Interviewer: A phenylalanine sits beside an isoleucine on a helix of our target, a bacterial PIN domain-containing protein, offering a greasy patch among polar neighbours.

The target sequence is: MVYAVIDTNIFVSAFITKNATASTRRVINSLFAGKIKPLYNDEIIEEYSEVLHRSKFHLADKDIQRLLYFIQINGIDSSRFPYDGDMPDEDDRVFYEVALSEEDSFLVTGNLKHFPKTPKVVTASQMMEILDYGE

The starting design, a 72-residue minibinder, is: SREEMIELLVSLNMRFNSLPKEERKKFRKEFLADWEADGGGDDDGDIEADRYGDDDDELMTPEELRARFRAA

Modelled complex:
Amino acid sequence: MVYAVIDTNIFVSAFITKNATASTRRVINSLFAGKIKPLYNDEIIEEYSEVLHRSKFHLADKDIQRLLYFIQINGIDSSRFPYDGDMPDEDDRVFYEVALSEEDSFLVTGNLKHFPKTPKVVTASQMMEILDYGE
Amino acid sequence: SREEMIELLVSLNMRFNSLPKEERKKFRKEFLADWEADGGGDDDGDIEADRYGDDDDELMTPEELRARFRAA
Repeated sequence: MVYAVIDTNIFVSAFITKNATASTRRVINSLFAGKIKPLYNDEIIEEYSEVLHRSKFHLADKDIQRLLYFIQINGIDSSRFPYDGDMPDEDDRVFYEVALSEEDSFLVTGNLKHFPKTPKVVTASQMMEILDYGE
Repeated sequence: SREEMIELLVSLNMRFNSLPKEERKKFRKEFLADWEADGGGDDDGDIEADRYGDDDDELMTPEELRARFRAA
């Protein structure tokens, strides 16, 4: 069981990729299998909803609502631990701060340049390595 | 349940696949460009495969998608 904040771009990649073995797809399968316990708060859920409803992705509202419901039912409604360093995109601050609220958690993202360089911030491929070794 | 989540993945993928081929290629190219610009890793060729993959084979049946998601 691994605790992680999942950046929205991981979901988008997993949904649009042609690659059946893509690491982002494997991460989302692991989330659905209960191997990843998602950390969230109201602000993160609101961002998921806002981004995933963008018409360019052509995703059905009922499927988005099922995803968000799954995250909220199976995840942990988390607090934010303040981080006052510079963030290239201020909307990313909440994702990092929620990940900081749980010391033994990760943040899975495709936007590594947007976050501090720390072992907590990982790619989808790195998350799958962590899960494969049963940590 | 796991079967309910597999059906969710199938549904999301089928909706994106309902777009015209040119629109899917455009969205994938734009997403991958942003992903690389933002420091996203291509640790095992996942992103490269999407960029250069064969777009002529894109329409899977729901049954084929289920099989792939179960295998993953």

Designer: All structures and outcomes here are computed rather than measured, so experiments could tell a different story.

Interviewer: Does R15->Q, in the binder's first helix, strengthen or weaken the complex?

Designer: The starting design has no reliable placement on the target, so its contacts, including those of R15, are unknown. The prediction is that the replacement does neither. The glutamine rests against target L59 and A60 and hydrogen-bonds to D63 and the A60 backbone, but these contacts bring no clear advantage.

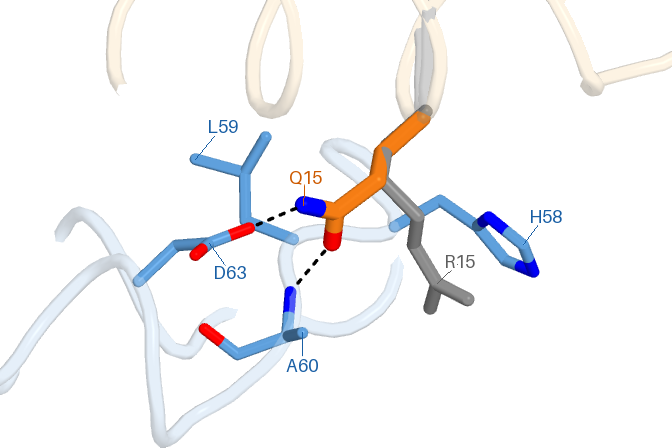
Binder R15->Q near target H58, L59, A60 and D63, with the old side chain gray, the new one orange and target residues blue. Only one of the repeated predictions is pictured each time, with dashes for its possible hydrogen bonds; only those that persist from model to model count as bonds in the text.

Interviewer: How does D44->Q, in a binder loop, affect affinity?

Designer: It has no discernible effect on predicted affinity. The glutamine finds no lasting contact with the target, which may be why removing the charge matters little.

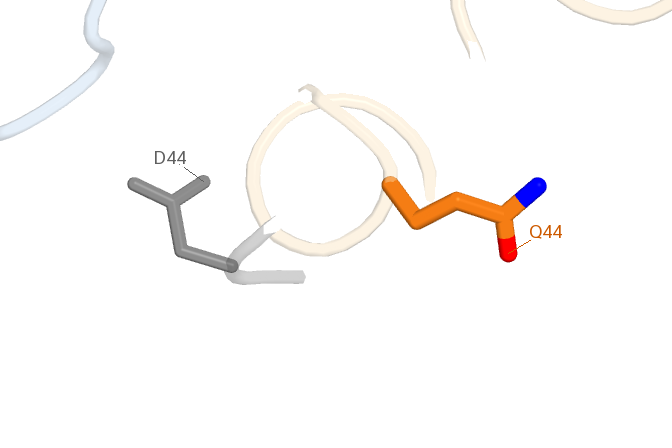
Binder D44->Q, with the old binder laid onto the new pose and no target residue near enough to draw.

Interviewer: Does M5->L/F16->W, both in the binder's first helix, gain or lose affinity?

Designer: Neither; modelled affinity is conserved. Both positions stay hydrophobic, and where the binder sits remains uncertain.

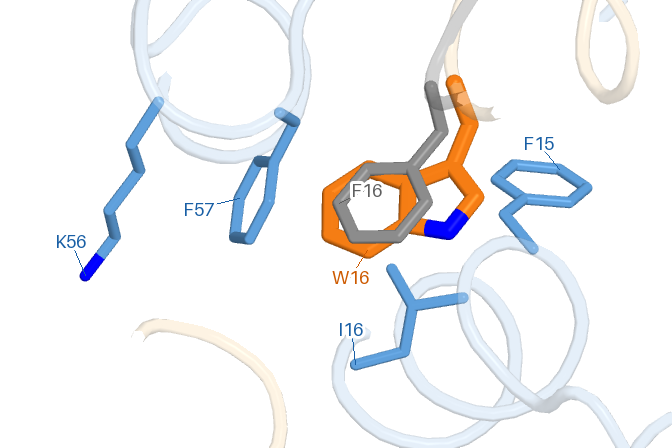
Binder F16->W with target F15, I16, K56 and F57.

Interviewer: Does L12->D/D38->G, in the binder's first and second helices, strengthen or weaken the complex?

Designer: It weakens the predicted complex. There are no trustworthy contacts to explain why. Charging a hydrophobic position could be costly, as could putting flexible glycine in a helix, but this design cannot separate the two.

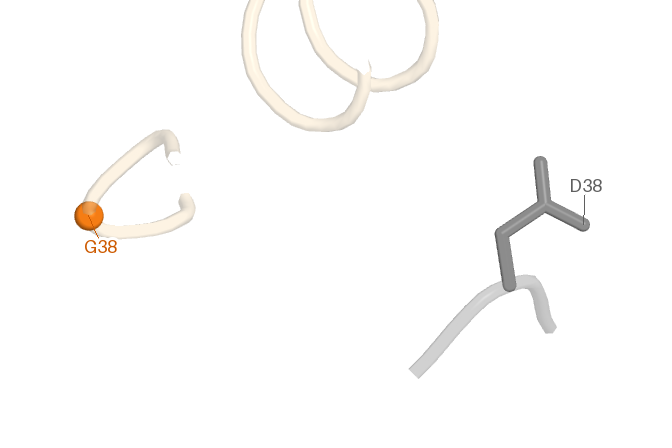
Binder D38->G, with the old binder laid onto the new pose and no target residue within drawing range.

Interviewer: What is the effect of E36->R/D46->G, in the binder's second and third helices?

Designer: Computed affinity is about the same. The arginine makes no persistent contact, while the glycine's backbone hydrogen-bonds to target T17. The starting design remains the reference.

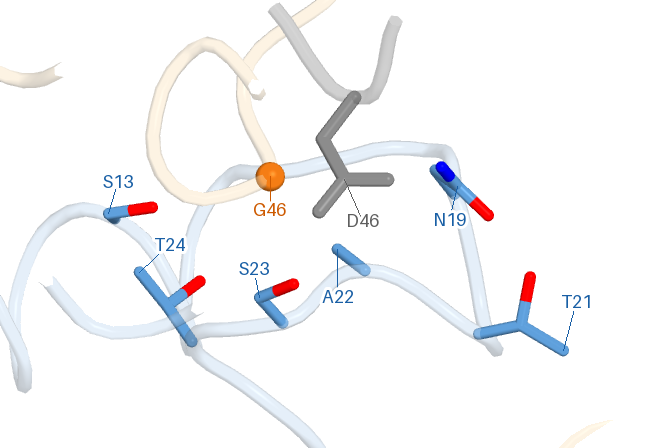
Binder D46->G with target S13, N19 and T21 through T24.

Interviewer: Does D50->Y, in the binder's third helix, gain or lose affinity?

Designer: Neither, according to the prediction. Trading the acid for an aromatic ring leaves the binder's placement unresolved.

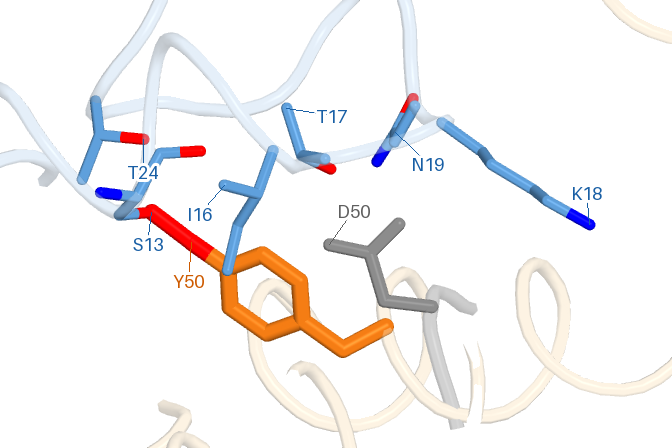
Binder D50->Y with target S13, I16 through N19, and T24.

Interviewer: And D38->S/D50->W, in the binder's second and third helices: a stronger or weaker complex?

Designer: Its expected strength is about the same. Binder S38 touches target N111 and forms a backbone-to-backbone hydrogen bond with K113. Binder W50 lies against target I16 and T17, hydrogen-bonding to the latter. Plausible contacts alone evidently do not make a better design.

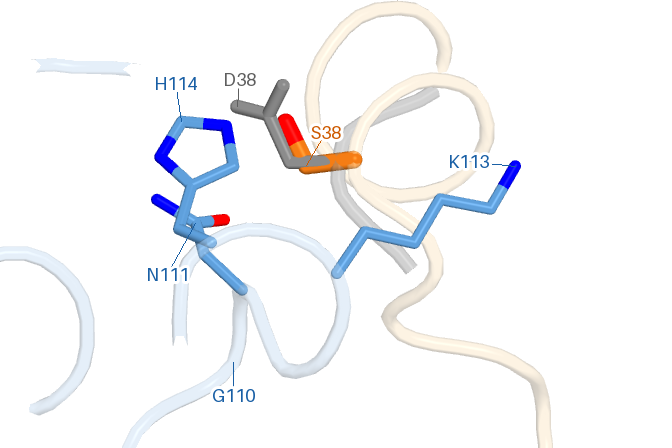
Binder D38->S with target G110, N111, K113 and H114.

Interviewer: How does affinity respond to R28->I/D43->Y, in the binder's second helix and the following loop?

Designer: No discernible change is predicted. Both replacements exchange charge for hydrophobic surface, yet no dependable binding arrangement emerges.

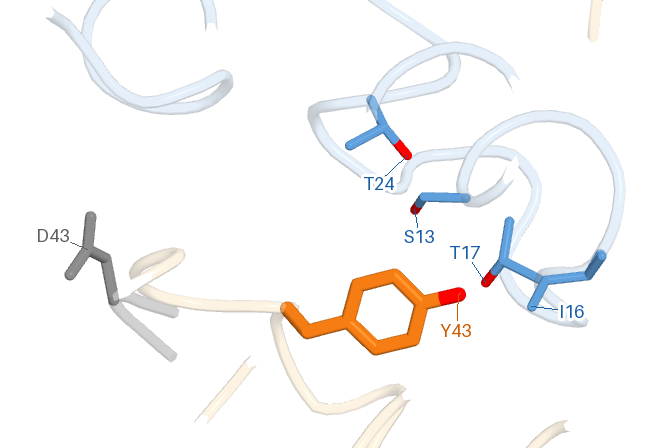
Binder D43->Y with target S13, I16, T17 and T24, the old binder laid onto the new pose.

Interviewer: Does F16->L/D46->Y, in the binder's first and third helices, gain or lose affinity?

Designer: It loses predicted affinity, so the starting design is still the best design so far. The placement is too uncertain to say whether the smaller side chain at 16 or the bulkier one at 46 is responsible.

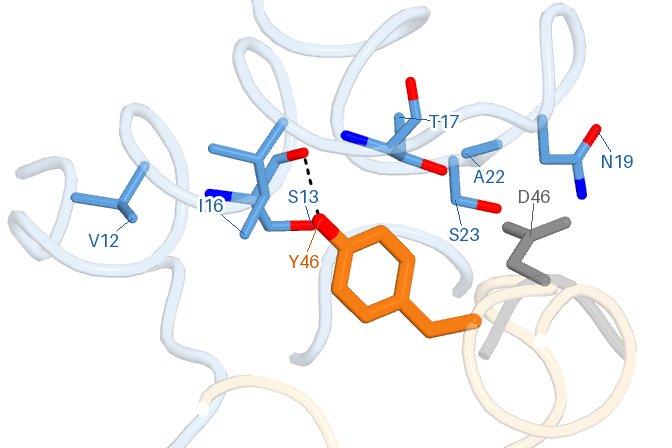
Binder D46->Y with target residues including S13, I16, T17 and N19.

Interviewer: Does N13->I/R15->N, both in the binder's first helix, strengthen or weaken the complex?

Designer: It strengthens the modelled complex greatly, and both replacements are carried forward. The binder now has a defined position, with I13 against target R25, and N15 touching target L59 and hydrogen-bonding to D63. Isoleucine may suit the hydrocarbon stretch of the target's arginine, while a short amide can reach the aspartate. Since they arrive together, neither gets sole credit.

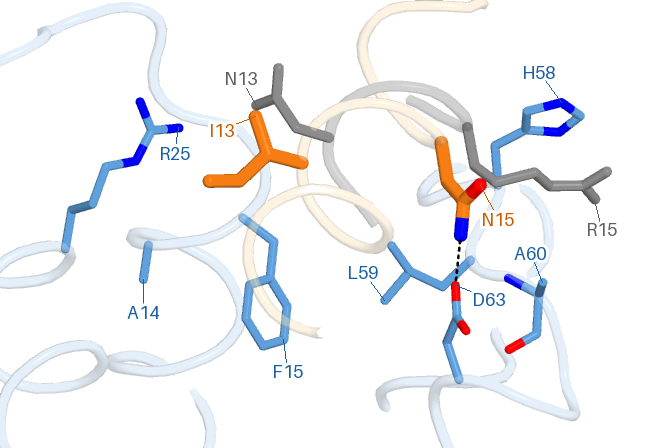
Binder N13->I/R15->N with target residues including F15, R25, L59 and D63.

Interviewer: On that new background, what does Y52->N/F69->D do to affinity?

Designer: Binder Y52, in the third helix, only grazes target K18. Binder F69, in the fourth, leans on target R25 and N29, with its backbone hydrogen-bonded to N29. Predicted affinity decreases, and the pair is dropped.

Binder N52 has no stable contact, and D69 touches and hydrogen-bonds to target N29 but leaves R25. Target N29 also loses binder R2 and L9, while gaining A72. Losing the ring against R25 is a plausible cause, though position 52 could contribute.

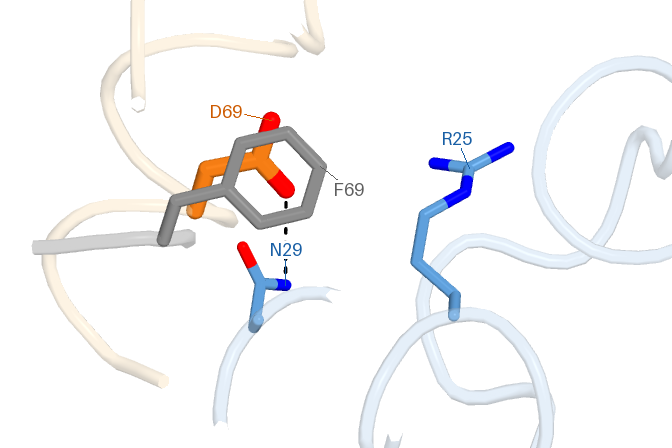
Binder F69->D with target R25 and N29.

Interviewer: Does L9->A gain or lose affinity compared with the best design so far?

Designer: Binder L9, in the first helix, nestles against target F15, N29 and F32. The variant loses computed affinity, so leucine stays. Alanine reaches only target F32. Binder I13 picks up target F15, but binder L8 loses target F32, and binder N15 loses L59 and D63. The leucine probably fills space between the target's aromatic rings and helps seat the whole helix.

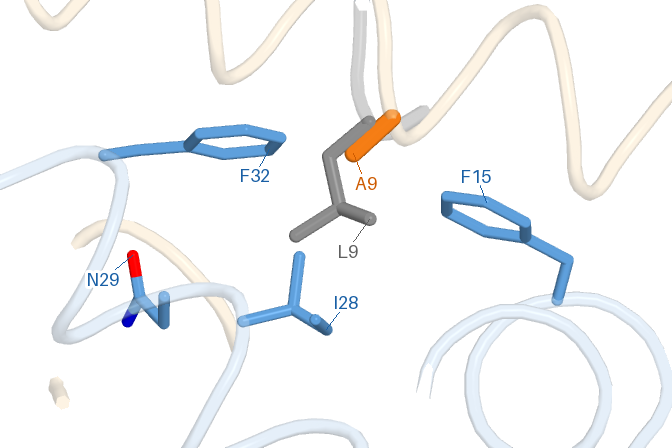
Binder L9->A with target F15, I28, N29 and F32.

Interviewer: Does N15->S strengthen or weaken the complex?

Designer: Binder N15 touches target L59 and hydrogen-bonds to D63. The replacement is predicted to do neither, and asparagine is retained. Serine keeps the L59 contact without the hydrogen bond, so that bond seems dispensable. This hints that the earlier gain owes more to binder I13, perhaps together with removing the arginine, than to asparagine itself.

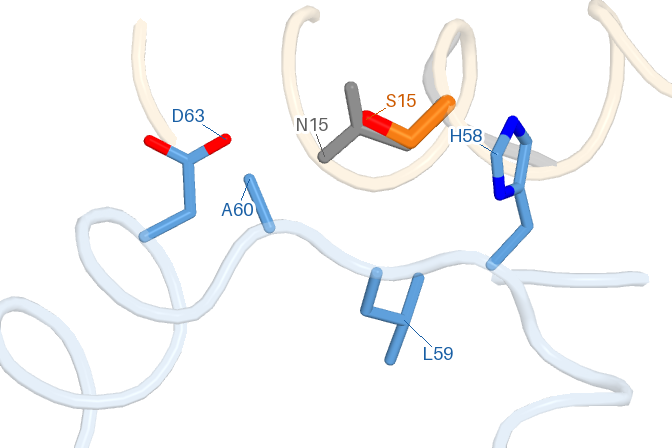
Binder N15->S with target H58, L59, A60 and D63.

Interviewer: What is the effect of A72->Q, at the binder's C-terminus?

Designer: The alanine only brushes target N29 and K35. Modelled affinity increases, making this the best design so far. Glutamine lies along target R26 and N29 and hydrogen-bonds to N29, S30 and the R26 backbone. The gain belongs to this single replacement, probably because a longer side chain with an amide tip reaches polar groups that a methyl cannot.

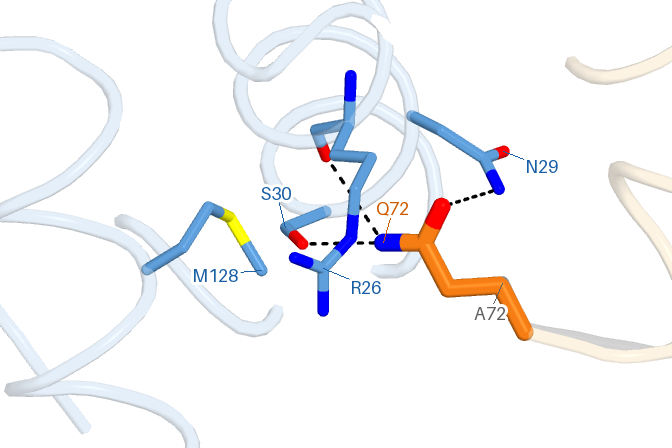
Binder A72->Q with target R26, N29, S30 and M128.

Interviewer: Does F27->I/L32->F, in the binder's second helix, gain or lose affinity?

Designer: Binder F27 rests on target K56, while L32 has no consistent partner. The design gains predicted affinity, and both replacements are kept. Binder I27 meets target K56 and F57, and the binder's new F32 covers target S13, I16 and T17.

Nearby, binder W35 gains target T24, although binder R28 stops pressing on I16 and binder D46 loses A22 and S23. Broader hydrophobic coverage may outweigh those losses, but the share of each replacement is unknown.

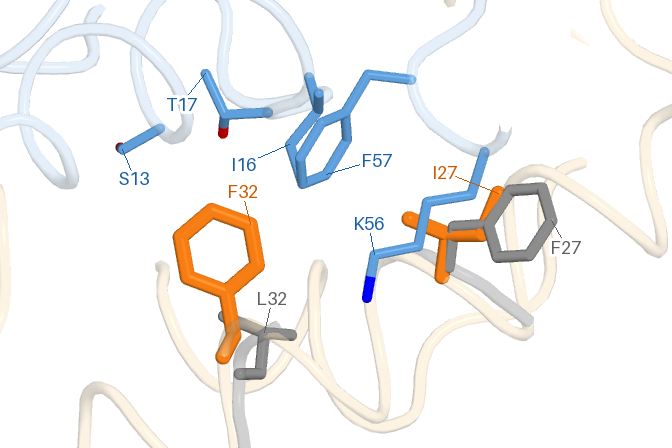
Binder F27->I/L32->F with target S13, I16, T17, K56 and F57.

Interviewer: Does F31->G/D46->Q strengthen or weaken the complex?

Designer: Binder F31, in the second helix, sits among target N9, V12, S13 and I16, and binder D46 touches target N19. The pair weakens the computed complex and is not kept.

Glycine holds none of the ring's contacts. Binder Q46 touches target A22 and hydrogen-bonds to S13 and the S23 backbone, and binder R28 settles back against I16. However, binder F32, A37 and D38 lose contacts with target T17, K113 and N111, respectively. Removing the ring probably leaves a gap and loosens the helix, though its effect is not isolated.

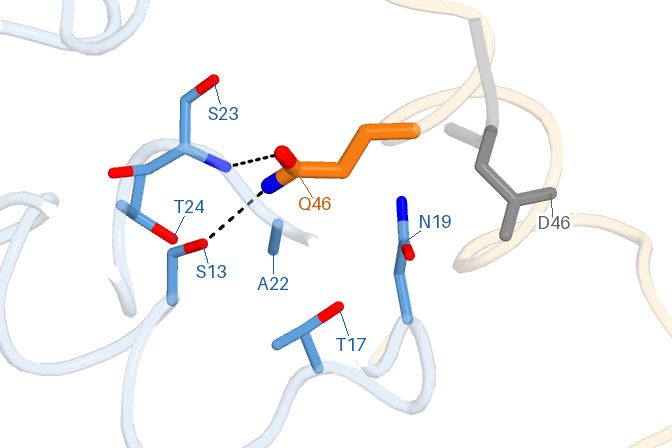
Binder D46->Q with target S13, T17, N19 and A22 through T24.

Interviewer: How does L9->F/D43->A affect affinity?

Designer: Binder L9 contacts target F15, N29 and F32, while the binder's loop residue D43 skims target S23, A124 and S125. There is no discernible effect on expected affinity, so neither replacement is adopted.

Phenylalanine keeps the leucine's partners and adds target A14, R25 and I28, while alanine just grazes S125. Binder D46 gains hydrogen bonds to target N19 and S23, but binder N15 loses its bond to D63, and binder D38 its backbone bonds to L112 and K113. The gains and losses may cancel.

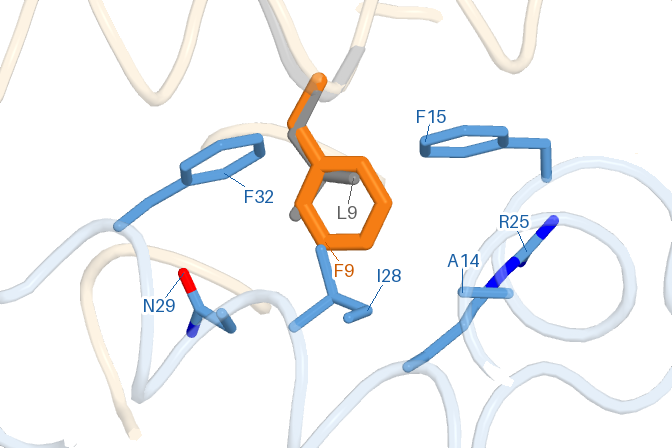
Binder L9->F with target A14, F15, R25, I28, N29 and F32.

Interviewer: Which design is best overall?

Designer: The one carrying N13->I/R15->N/F27->I/L32->F/A72->Q. It is predicted to bind far better than the start, with a confidently modelled interface.

Its sequence is: SREEMIELLVSLIMNFNSLPKEERKKIRKEFFADWEADGGGDDDGDIEADRYGDDDDELMTPEELRARFRAQ

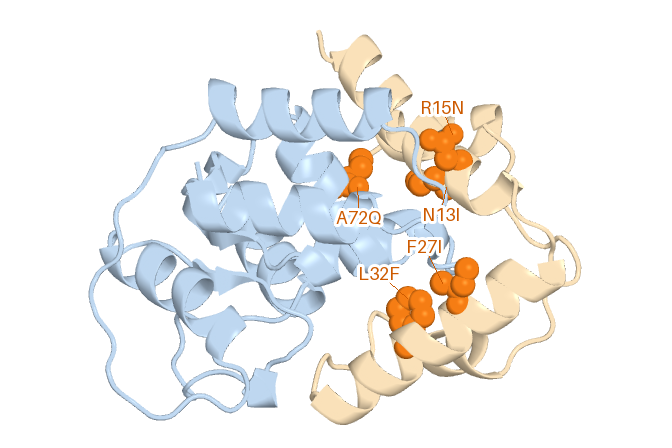
The whole final complex, with the target pale blue, the binder pale orange and side chains that differ from the start as orange spheres.

Interviewer: What does this target want from a binder?

Designer: The predictions favor hydrophobic faces on two helices, edged with polar contacts. On the binder's first helix, position 9 needs bulk against target F15 and F32: leucine serves, and phenylalanine shows no advantage in the pairing tried. Binder L12 also meets target F15, and isoleucine at 13 lies against target R25. At position 15, near target L59 and D63, either asparagine or serine will do.

On the binder's second helix, they favor isoleucine at 27 beside target K56 and F57, together with aromatic rings at 31, 32 and 35 over the surface around target S13. At the binder's tail, they favor glutamine at 72, bonding to target R26, N29 and S30.

They argue against shrinking binder L9 to alanine. With less certainty, because the replacements come in pairs, they also argue against stripping the rings from binder F16, F31 or F69, or putting a charge at L12. Extra contacts at one position can coincide with losses elsewhere, so judge each replacement across the whole interface.